# Reading side-chain swaps in a nanobody against a DUF1697 protein

The target is a DUF1697 domain-containing protein from the Terrabacteria group, possibly a single domain of it: MLYIAFLRGMNVPGRSVKMEYLRSVFADMGFSSVRSYIQSGNVFFESDEDDRAVLSDIISSRLRETLGYEVAVCLRTVPELEALVALDPFKGVTVTDDMRCCVVFATERIDPALELPMISPKKDMEIIRANPYEAFVVWYLINGKAPAAKGFQESVLGRDATTRYFHTVVKILDAAKKGAV

The starting binder is a 125-residue nanobody (VHH): QVQLVESGGGSVQAGGSLRLSCAASGQTSFIYQMGWFRQAPGKEREGVAALRRRKVKTYYADSVKGRFTVSLDNAKNTVYLQMNSLKPEDTALYYCAATTVVLSISLKPEDFQYWGQGTQVTVSA

Predicted starting complex, target first:
């Protein structure tokens, strides 16, 4: 099964890792067809293990011991990302230069009782739609700056959740499918 | 980088019980699966029982199901094989094995990277 690992907090200031080395860590776990996309910690791999809790746990543990810091891991499959993109989740949103369309990948089930759309107290982000394990969020740039996921977004969607721009998710999916050919 | 030491082998009459232990040391946090294998004189090494460490899952050879139980003590990095209702056919050198490779639970010797020296189990009629 082909997985995409979304790694939280890769290549932030003070914690640089070469993608070649990161790929070697995954390969040493016995994963096949290991590839990466850009430096934000998007790793593609194949495994016969289908228990995602087991995969997430061993990957995060191995990365912590190898890199020396905690790395949260969100796993998705190609079919899951295809279904997510096919939703066209930002249809009906008039996107301006002050907006960024984001996908938030949760590690725990998102509260099904959330009333959506939900705008943050600072009005700098709006959760417009949610699946059980993904949320679709519009970030509003204030003075040209994107809001931080820490605070409101983490309090609603979880501290280990990982955010990507939607256009980046589309590019990640395309890259994963090209290697699978 | 992983070392395995078996203990608990010995001689027992048919119908008896033995408990084997395998203590792991070194980079034990990297271990994904541990297993027990055996080799009788003139036969190939065969898988007996396997255990996945995280979210524990076990798998047994058909010849030992219901008689043998594999278990894990994570605090001691030790896997056990409880062998009950022993038969003369269980006589073999028993090996502990481990792998750091993430793969489906396996009884195939080629899927395991690290091996102990073995402990002899002898079951007399």
């Amino acid at each position: 099964m082909l997985y995409i690992a979304f790694l939280r907090g890769m290549n932030v200031p003070g914690r640089s890792v070469k993608m070649e080395y990161l790929r070697s860590v995954f390969a040493d776990m016995g994963f096949s067809s290991v590839r990466s996309y850009i430096q934000s910690g998007n790793v593609f791999f194949e495994s016969d293990e289908d228990d995602r809790a087991v995969l997430s746990d061993i990957i995060s543990s191995r990365l912590r011991e190898t890199l020396g810091y905690e790395v949260a891991v969100c796993l998705r499959t190609v079919p899951e990302l295809e279904a997510l993109v096919a939703l066209d989740p930002f249809k009906g949103v008039t996107v301006t230069d002050d907006m960024r369309c984001c996908v938030v990948f949760a590690t725990e089930r998102i509260d099904p009782a959330l009333e959506l759309p939900m705008i943050s107290p600072k009005k700098d982000m709006e959760i417009i739609r949610a699946n059980p394990y993904e949320a679709f969020v519009v970030w509003y740039l204030i003075n040209g700056k994107a809001p931080a996921a820490k605070g409101f977004q983490e309090s609603v969607l979880g501290r280990d959740a990982t955010t990507r721009y939607f256009h980046t998710v589309v590019k990640i999916l395309d890259a994963a499918k090209k290697g699978a050919v | 980088q992983v070392q395995l030491v078996e203990s608990g082998g010995g001689s027992v009459q048919a119908g008896g019980s033995l408990r084997l232990s395998c203590a792991a040391s070194g980079q034990t946090s990297f271990i994904y699966q541990m297993g027990w294998f055996r080799q009788a004189p003139g036969k190939e090494r065969e898988g007996v029982a396997a255990l996945r460490r995280r979210k524990v899952k076990t798998y047994y050879a058909d010849s030992v199901k219901g008689r043998f139980t594999v278990s894990l003590d994570n605090a001691k990095n030790t896997v056990y094989l409880q062998m009950n209702s022993l038969k003369p056919e269980d006589t073999a050198l028993y090996y502990c094995a481990a792998t750091t490779v993430v793969l489906s639970i396996s009884l195939k010797p080629e899927d395991f990277q690290y091996w102990g020296q073995g402990t002899q189990v002898t079951v007399s009629a």

Residues are numbered sequentially along each chain, without an antibody numbering scheme. Every structure and binding outcome here is a computer prediction, not a measurement.

The site on the target includes helical residues M29, V54, D57, I58, R62 and E65, along with loop residues G30, F31, D48, E49 and D51. It combines a hydrophobic patch with many acidic side chains, and all three of the binder's CDR loops reach it. Each candidate is built on, and compared with, the best design so far, called the reference.

## 1. Y32K

Binder Y32, in CDR1, hydrogen bonds to target E49 and rests against target V54. With lysine here the candidate ranks far worse, and the model cannot place it with confidence. Lysine might seem a natural partner for E49, but a thin, charged chain is probably a poor substitute for a ring beside a hydrophobic surface.

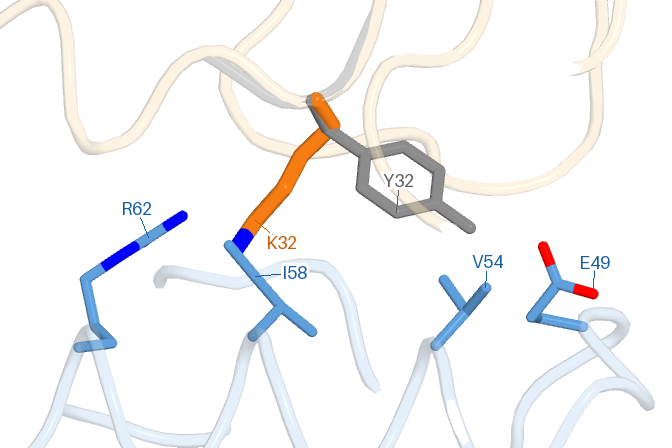
Y32K overlaid on the reference pose near target E49, V54, I58 and R62, with the old side chain gray, the new one orange and target residues blue. Dashes in these pictures mark polar contacts in a single prediction; a bond that most other predictions lack is treated as absent in the text.

## 2. F30L/Y32G

Binder F30 lies against target R62 and E65 and makes a backbone hydrogen bond to R62, while binder Y32 touches target E49 and V54. The pair of swaps is expected to hurt badly, and no reliable binding geometry emerges. Losing both CDR1 rings plausibly removes much of the loop's packing, though this candidate alone cannot divide the blame.

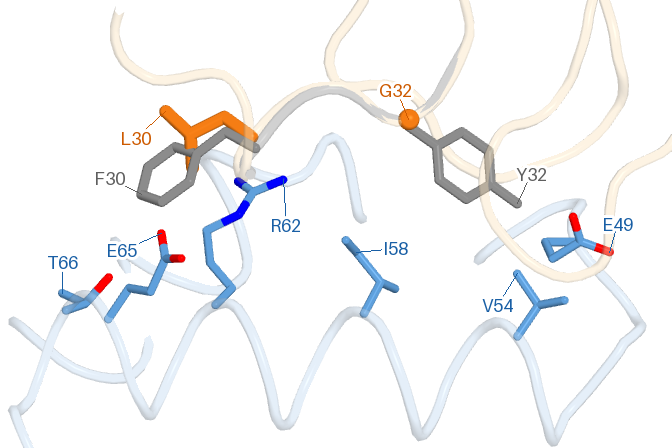
F30L/Y32G overlaid on the reference pose, with target E49, V54, I58, R62, E65 and T66.

## 3. V102K

In CDR3, binder V102 sits against target F31 and I58, and its backbone hydrogen bonds to that of target M29. The lysine version ranks worse, with its placement uncertain. The likely problem is that a charge pays to shed its water and gets little back from hydrophobic neighbors.

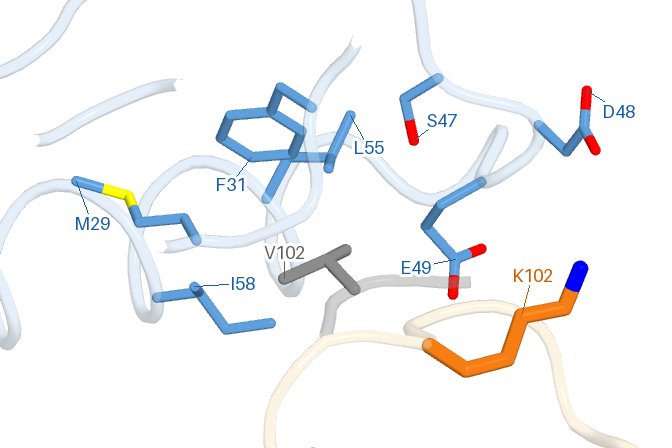
V102K among target M29, F31, S47, D48, E49, L55 and I58.

## 4. T100W

Binder T100, also in CDR3, makes a backbone hydrogen bond to target R62. Tryptophan is expected to hurt a great deal, and the model finds no convincing complex. A backbone bond can in principle survive a swap, so the bulky indole may be crowding the interface or reshaping the loop.

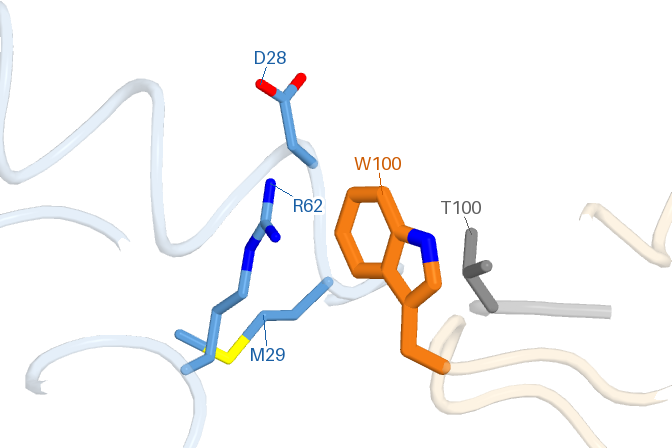
T100W beside target D28, M29 and R62.

## 5. Y32G

This swap removes the binder side chain that contacts target E49 and V54, leaving binder F30 intact. The candidate ranks far worse, again without a dependable pose. Y32G alone is therefore enough to produce a drop like that of candidate 2, which leaves F30L unjudged. Glycine presumably leaves a gap over V54 and may loosen CDR1.

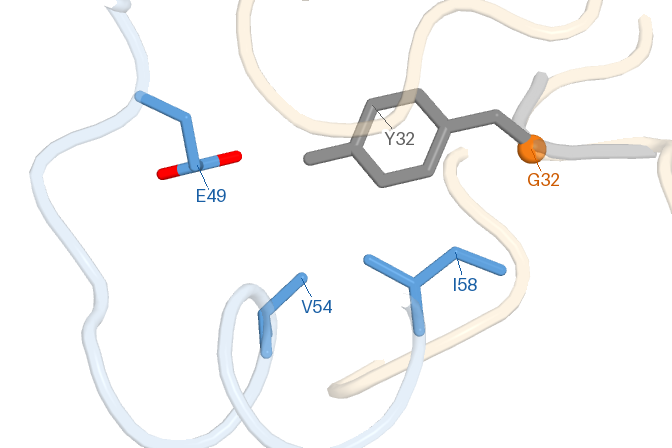
Y32G overlaid on the reference pose, with target E49, V54 and I58.

## 6. K55R

Binder K55, in CDR2, forms a salt bridge with target D51 and leans on target V54. Arginine is expected to help, and this candidate becomes the reference.

R55 keeps the salt bridge and packs against target D51, A53 and V54. Elsewhere, binder R54 gains contact with target V54, and binder S104 hydrogen bonds to target D48. The broad guanidinium group probably covers more surface while preserving the charge.

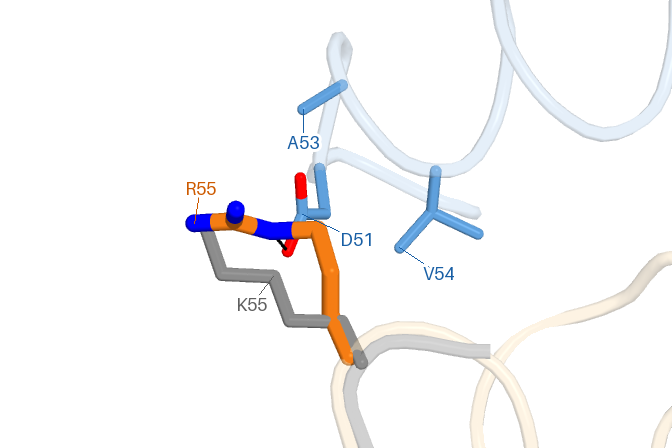
K55R next to target D51, A53 and V54.

## 7. L103F

Binder L103, in CDR3, only grazes target D48 and E49. Phenylalanine ranks about the same, so leucine stays. The ring makes equally slight contact, and two carboxylates probably offer little to a larger hydrophobic group.

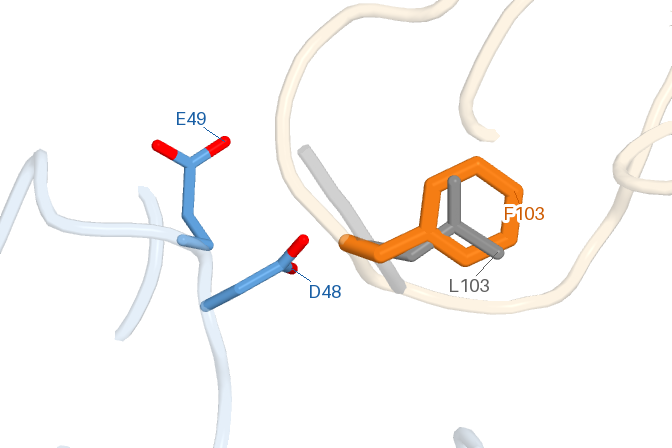
L103F near target D48 and E49.

## 8. S104D

Binder S104, in CDR3, hydrogen bonds to target D48 through both backbone and side chain. Putting aspartate here is expected to hurt. D104 holds no lasting contact with the target, so even the backbone bond is gone. Repulsion between the two carboxylates is the simplest explanation.

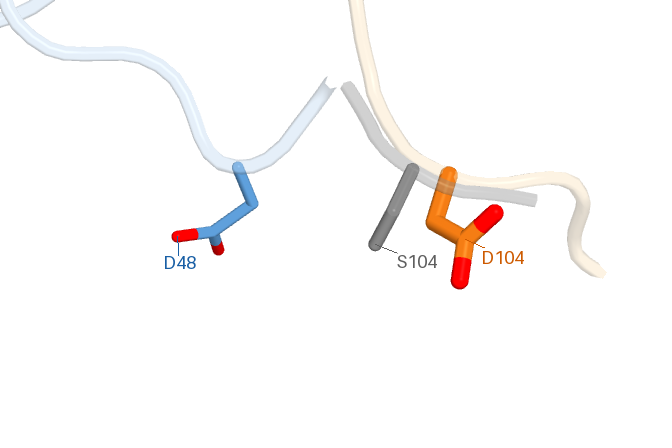
S104D with target D48.

## 9. V102R

The swap again replaces the binder valine that pairs with the backbone of target M29 and packs against target F31 and I58. Arginine ranks far worse and yields no trustworthy pose. Taken with V102K, this suggests that long, charged side chains do not suit this hydrophobic spot, however acidic the surroundings.

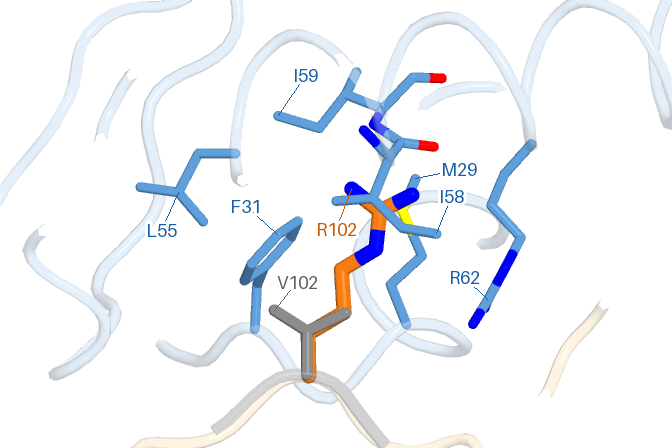
V102R overlaid on the reference pose, with target M29, F31, L55, I58, I59 and R62.

## 10. L103R

Binder L103 sits at the edge of the interface, just brushing target D48 and E49. The arginine candidate ranks better and takes over as the reference, now carrying K55R/L103R.

R103 hardly touches those residues either, so direct contacts do not explain the gain. Longer-range attraction to the acidic loop is a reasonable guess, and it fits the indifference to phenylalanine.

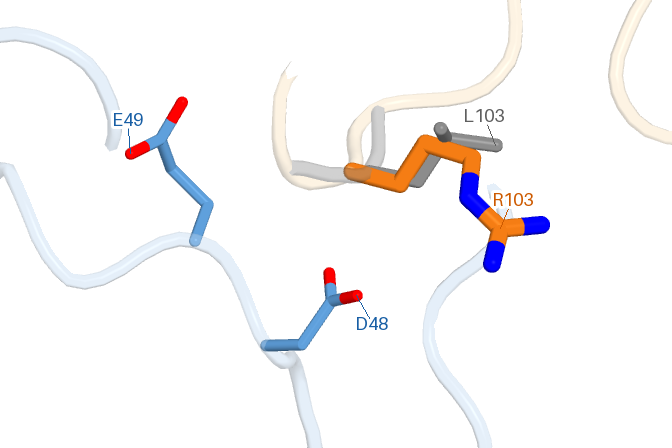
L103R near target D48 and E49.

## 11. S29L

Binder S29, in CDR1, has only marginal contact with target E65 in this reference. Leucine leaves the ranking essentially unchanged and is not kept. L29 does pack against E65, and binder R103 picks up a salt bridge to target D48. Extra contacts in a model evidently need not improve predicted binding.

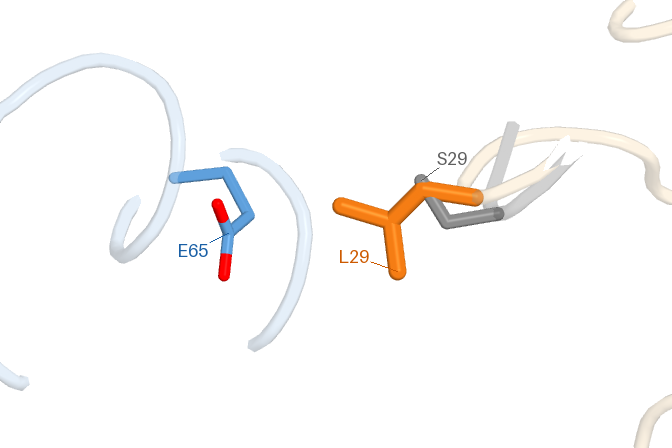
S29L beside target E65.

## 12. Y32F

This swap takes away only the hydroxyl of binder Y32, the residue that hydrogen bonds to target E49 and packs against target V54. The candidate ranks level with the reference, which keeps its tyrosine.

F32 loses the hydrogen bond but lies against target V54 and I58, while binder R54 loses its contact with target V54. Set beside the lysine and glycine results, this points to the ring as the important part.

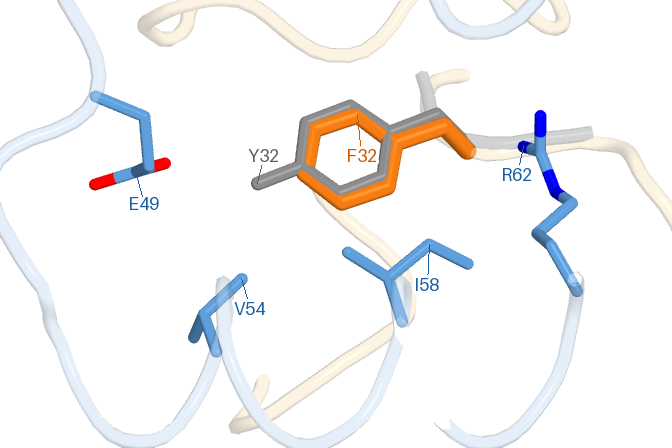
Y32F with target E49, V54, I58 and R62.

## 13. R54I/S104K

Binder R54, in CDR2, packs against target V54 and I58, forms a salt bridge with D57 and hydrogen bonds to S61. Binder S104 packs against target D48 and hydrogen bonds to it. Together the swaps are expected to help, and both join K55R/L103R in the reference.

I54 keeps the hydrophobic contacts and gives up the polar ones. Binder R55 switches its salt bridge from target D51 to D57, and binder Y32 gains contact with target I58. K104 retains the packing and backbone bond to target D48, with no salt bridge seen. Isoleucine may suit the hydrophobic patch and lysine the acidic loop, but neither is tested alone.

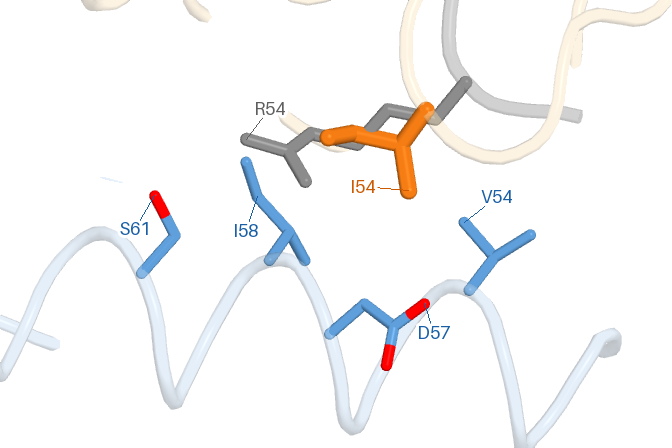
The R54I swap with target V54, D57, I58 and S61.

## 14. F30K/Y32L

Binder F30 rests on target R62 and E65, with a backbone bond to R62. Binder Y32 hydrogen bonds to target E49 and now covers both V54 and I58. This combination ranks worse than the reference.

K30 keeps the R62 contacts and adds a salt bridge to target D28, but loses E65. L32 reaches only I58, and binder R52 loses its salt bridge to target E49. New packing by binder V101 on target M29 and G30, and by binder K104 on target E49, does not make up the difference. Lost aromatic packing is a plausible cause, though either swap could be responsible.

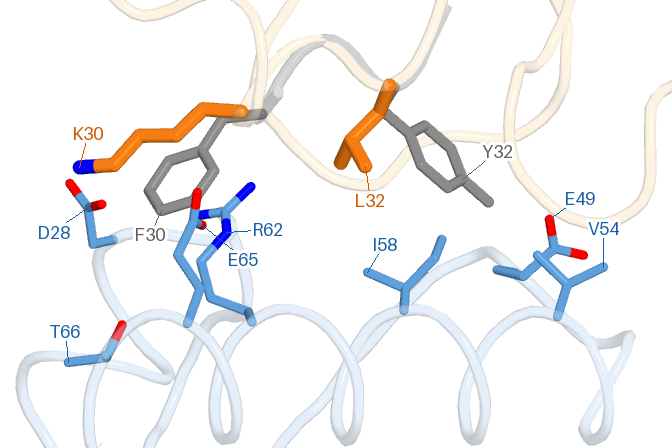
F30K/Y32L with target D28, E49, V54, I58, R62, E65 and T66.

## 15. R103G

Binder R103 lies near target D48 and E49 with little direct contact. A glycine here is expected to hurt, so arginine stays. The contacts remain just as faint and do not account for the drop. Losing the positive charge would fit the earlier swaps at this position, and a floppier CDR3 may contribute.

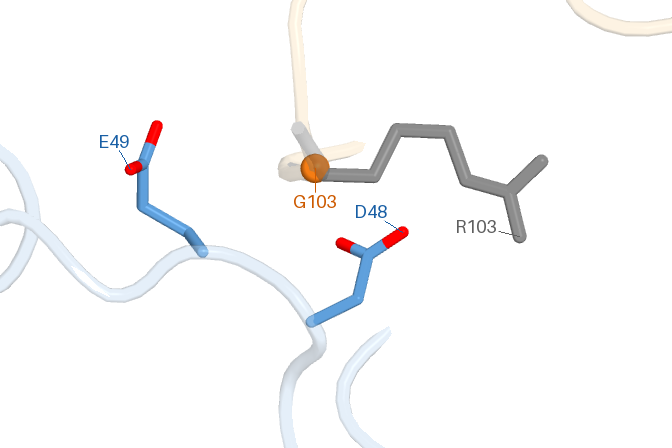
R103G near target D48 and E49.

## 16. F112Y

Binder F112 belongs to CDR3 but has no persistent contact with the target. Tyrosine makes no appreciable difference to the ranking and is not adopted. Y112 also stays clear of the target, which probably explains why the hydroxyl matters so little. The salt bridge from binder R103 to target D48 reappears, again with no predicted benefit.

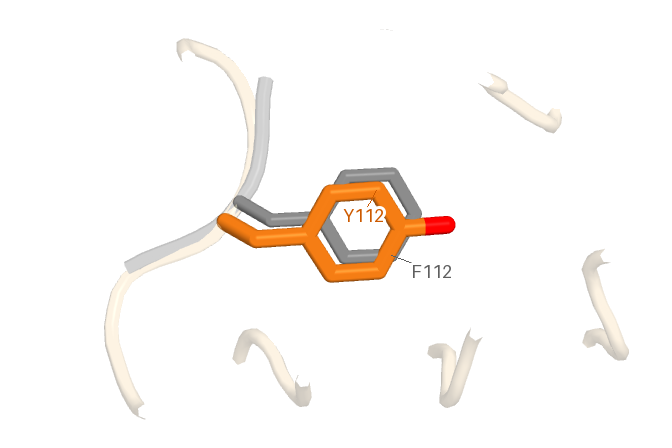
F112Y, with no target residue close enough to be drawn.

## 17. F30E/T100A

Binder F30 and T100 both make backbone hydrogen bonds to target R62, and F30 also packs against R62 and E65. With both replaced, the candidate ranks worse, and the reference stands.

E30 only skims target R62, A100 only skims target M29, and both backbone bonds disappear. Binder Y32 also loses contact with target I58. Glutamate may be repelled by nearby target E65, or alanine may support the loop less well; the two effects cannot be separated.

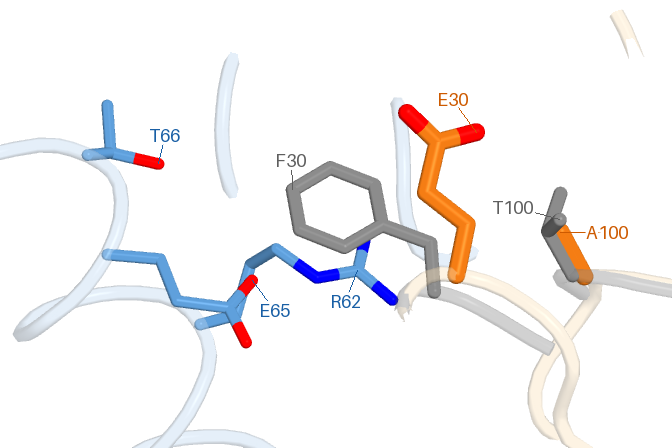
F30E/T100A with target R62, E65 and T66.

## What this target wants from a binder

The best design is candidate 13, carrying R54I/K55R/L103R/S104K. It ranks far better than the start, and its interface is predicted with confidence: QVQLVESGGGSVQAGGSLRLSCAASGQTSFIYQMGWFRQAPGKEREGVAALRRIRVKTYYADSVKGRFTVSLDNAKNTVYLQMNSLKPEDTALYYCAATTVVRKISLKPEDFQYWGQGTQVTVSA

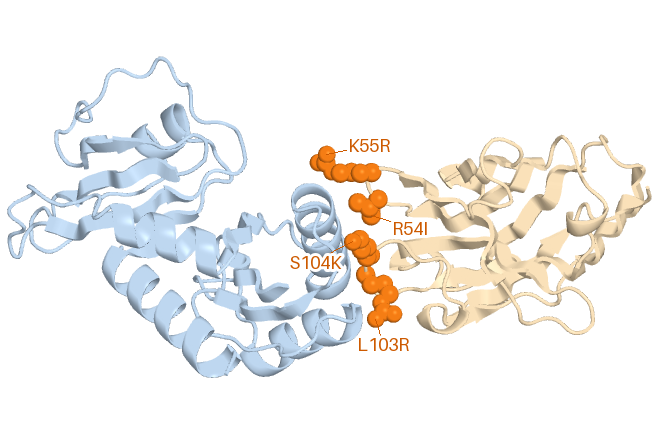
The final complex, with the target pale blue, the binder pale orange and side chains that differ from the start as orange spheres.

The predictions favor hydrophobic coverage of the target's M29, F31, V54 and I58. On the binder, that means an aromatic ring at 32, either tyrosine or phenylalanine, and a compact valine at 102, whose backbone pairs with target M29. Isoleucine at binder 54 also fits, although its benefit is seen only alongside S104K.

Binder F30 and T100 hold target R62 through backbone hydrogen bonds and are best retained, with the caveat that F30 is only ever changed in pairs. Binder 29 and 112 tolerate the swaps tried.

Around the hydrophobic patch, the predictions favor positive charge facing the target's acids. Arginine is preferred at binder 55 and 103, lysine at 104 is part of an improved pair, and binder R52 keeps its salt bridge to target E49.

The changes to avoid are lysine or glycine at binder 32, long basic side chains at 102, tryptophan at 100, glycine at 103 and aspartate at 104. Placement matters more than charge alone: the same arginine that is expected to help at 103 is expected to hurt badly one residue earlier.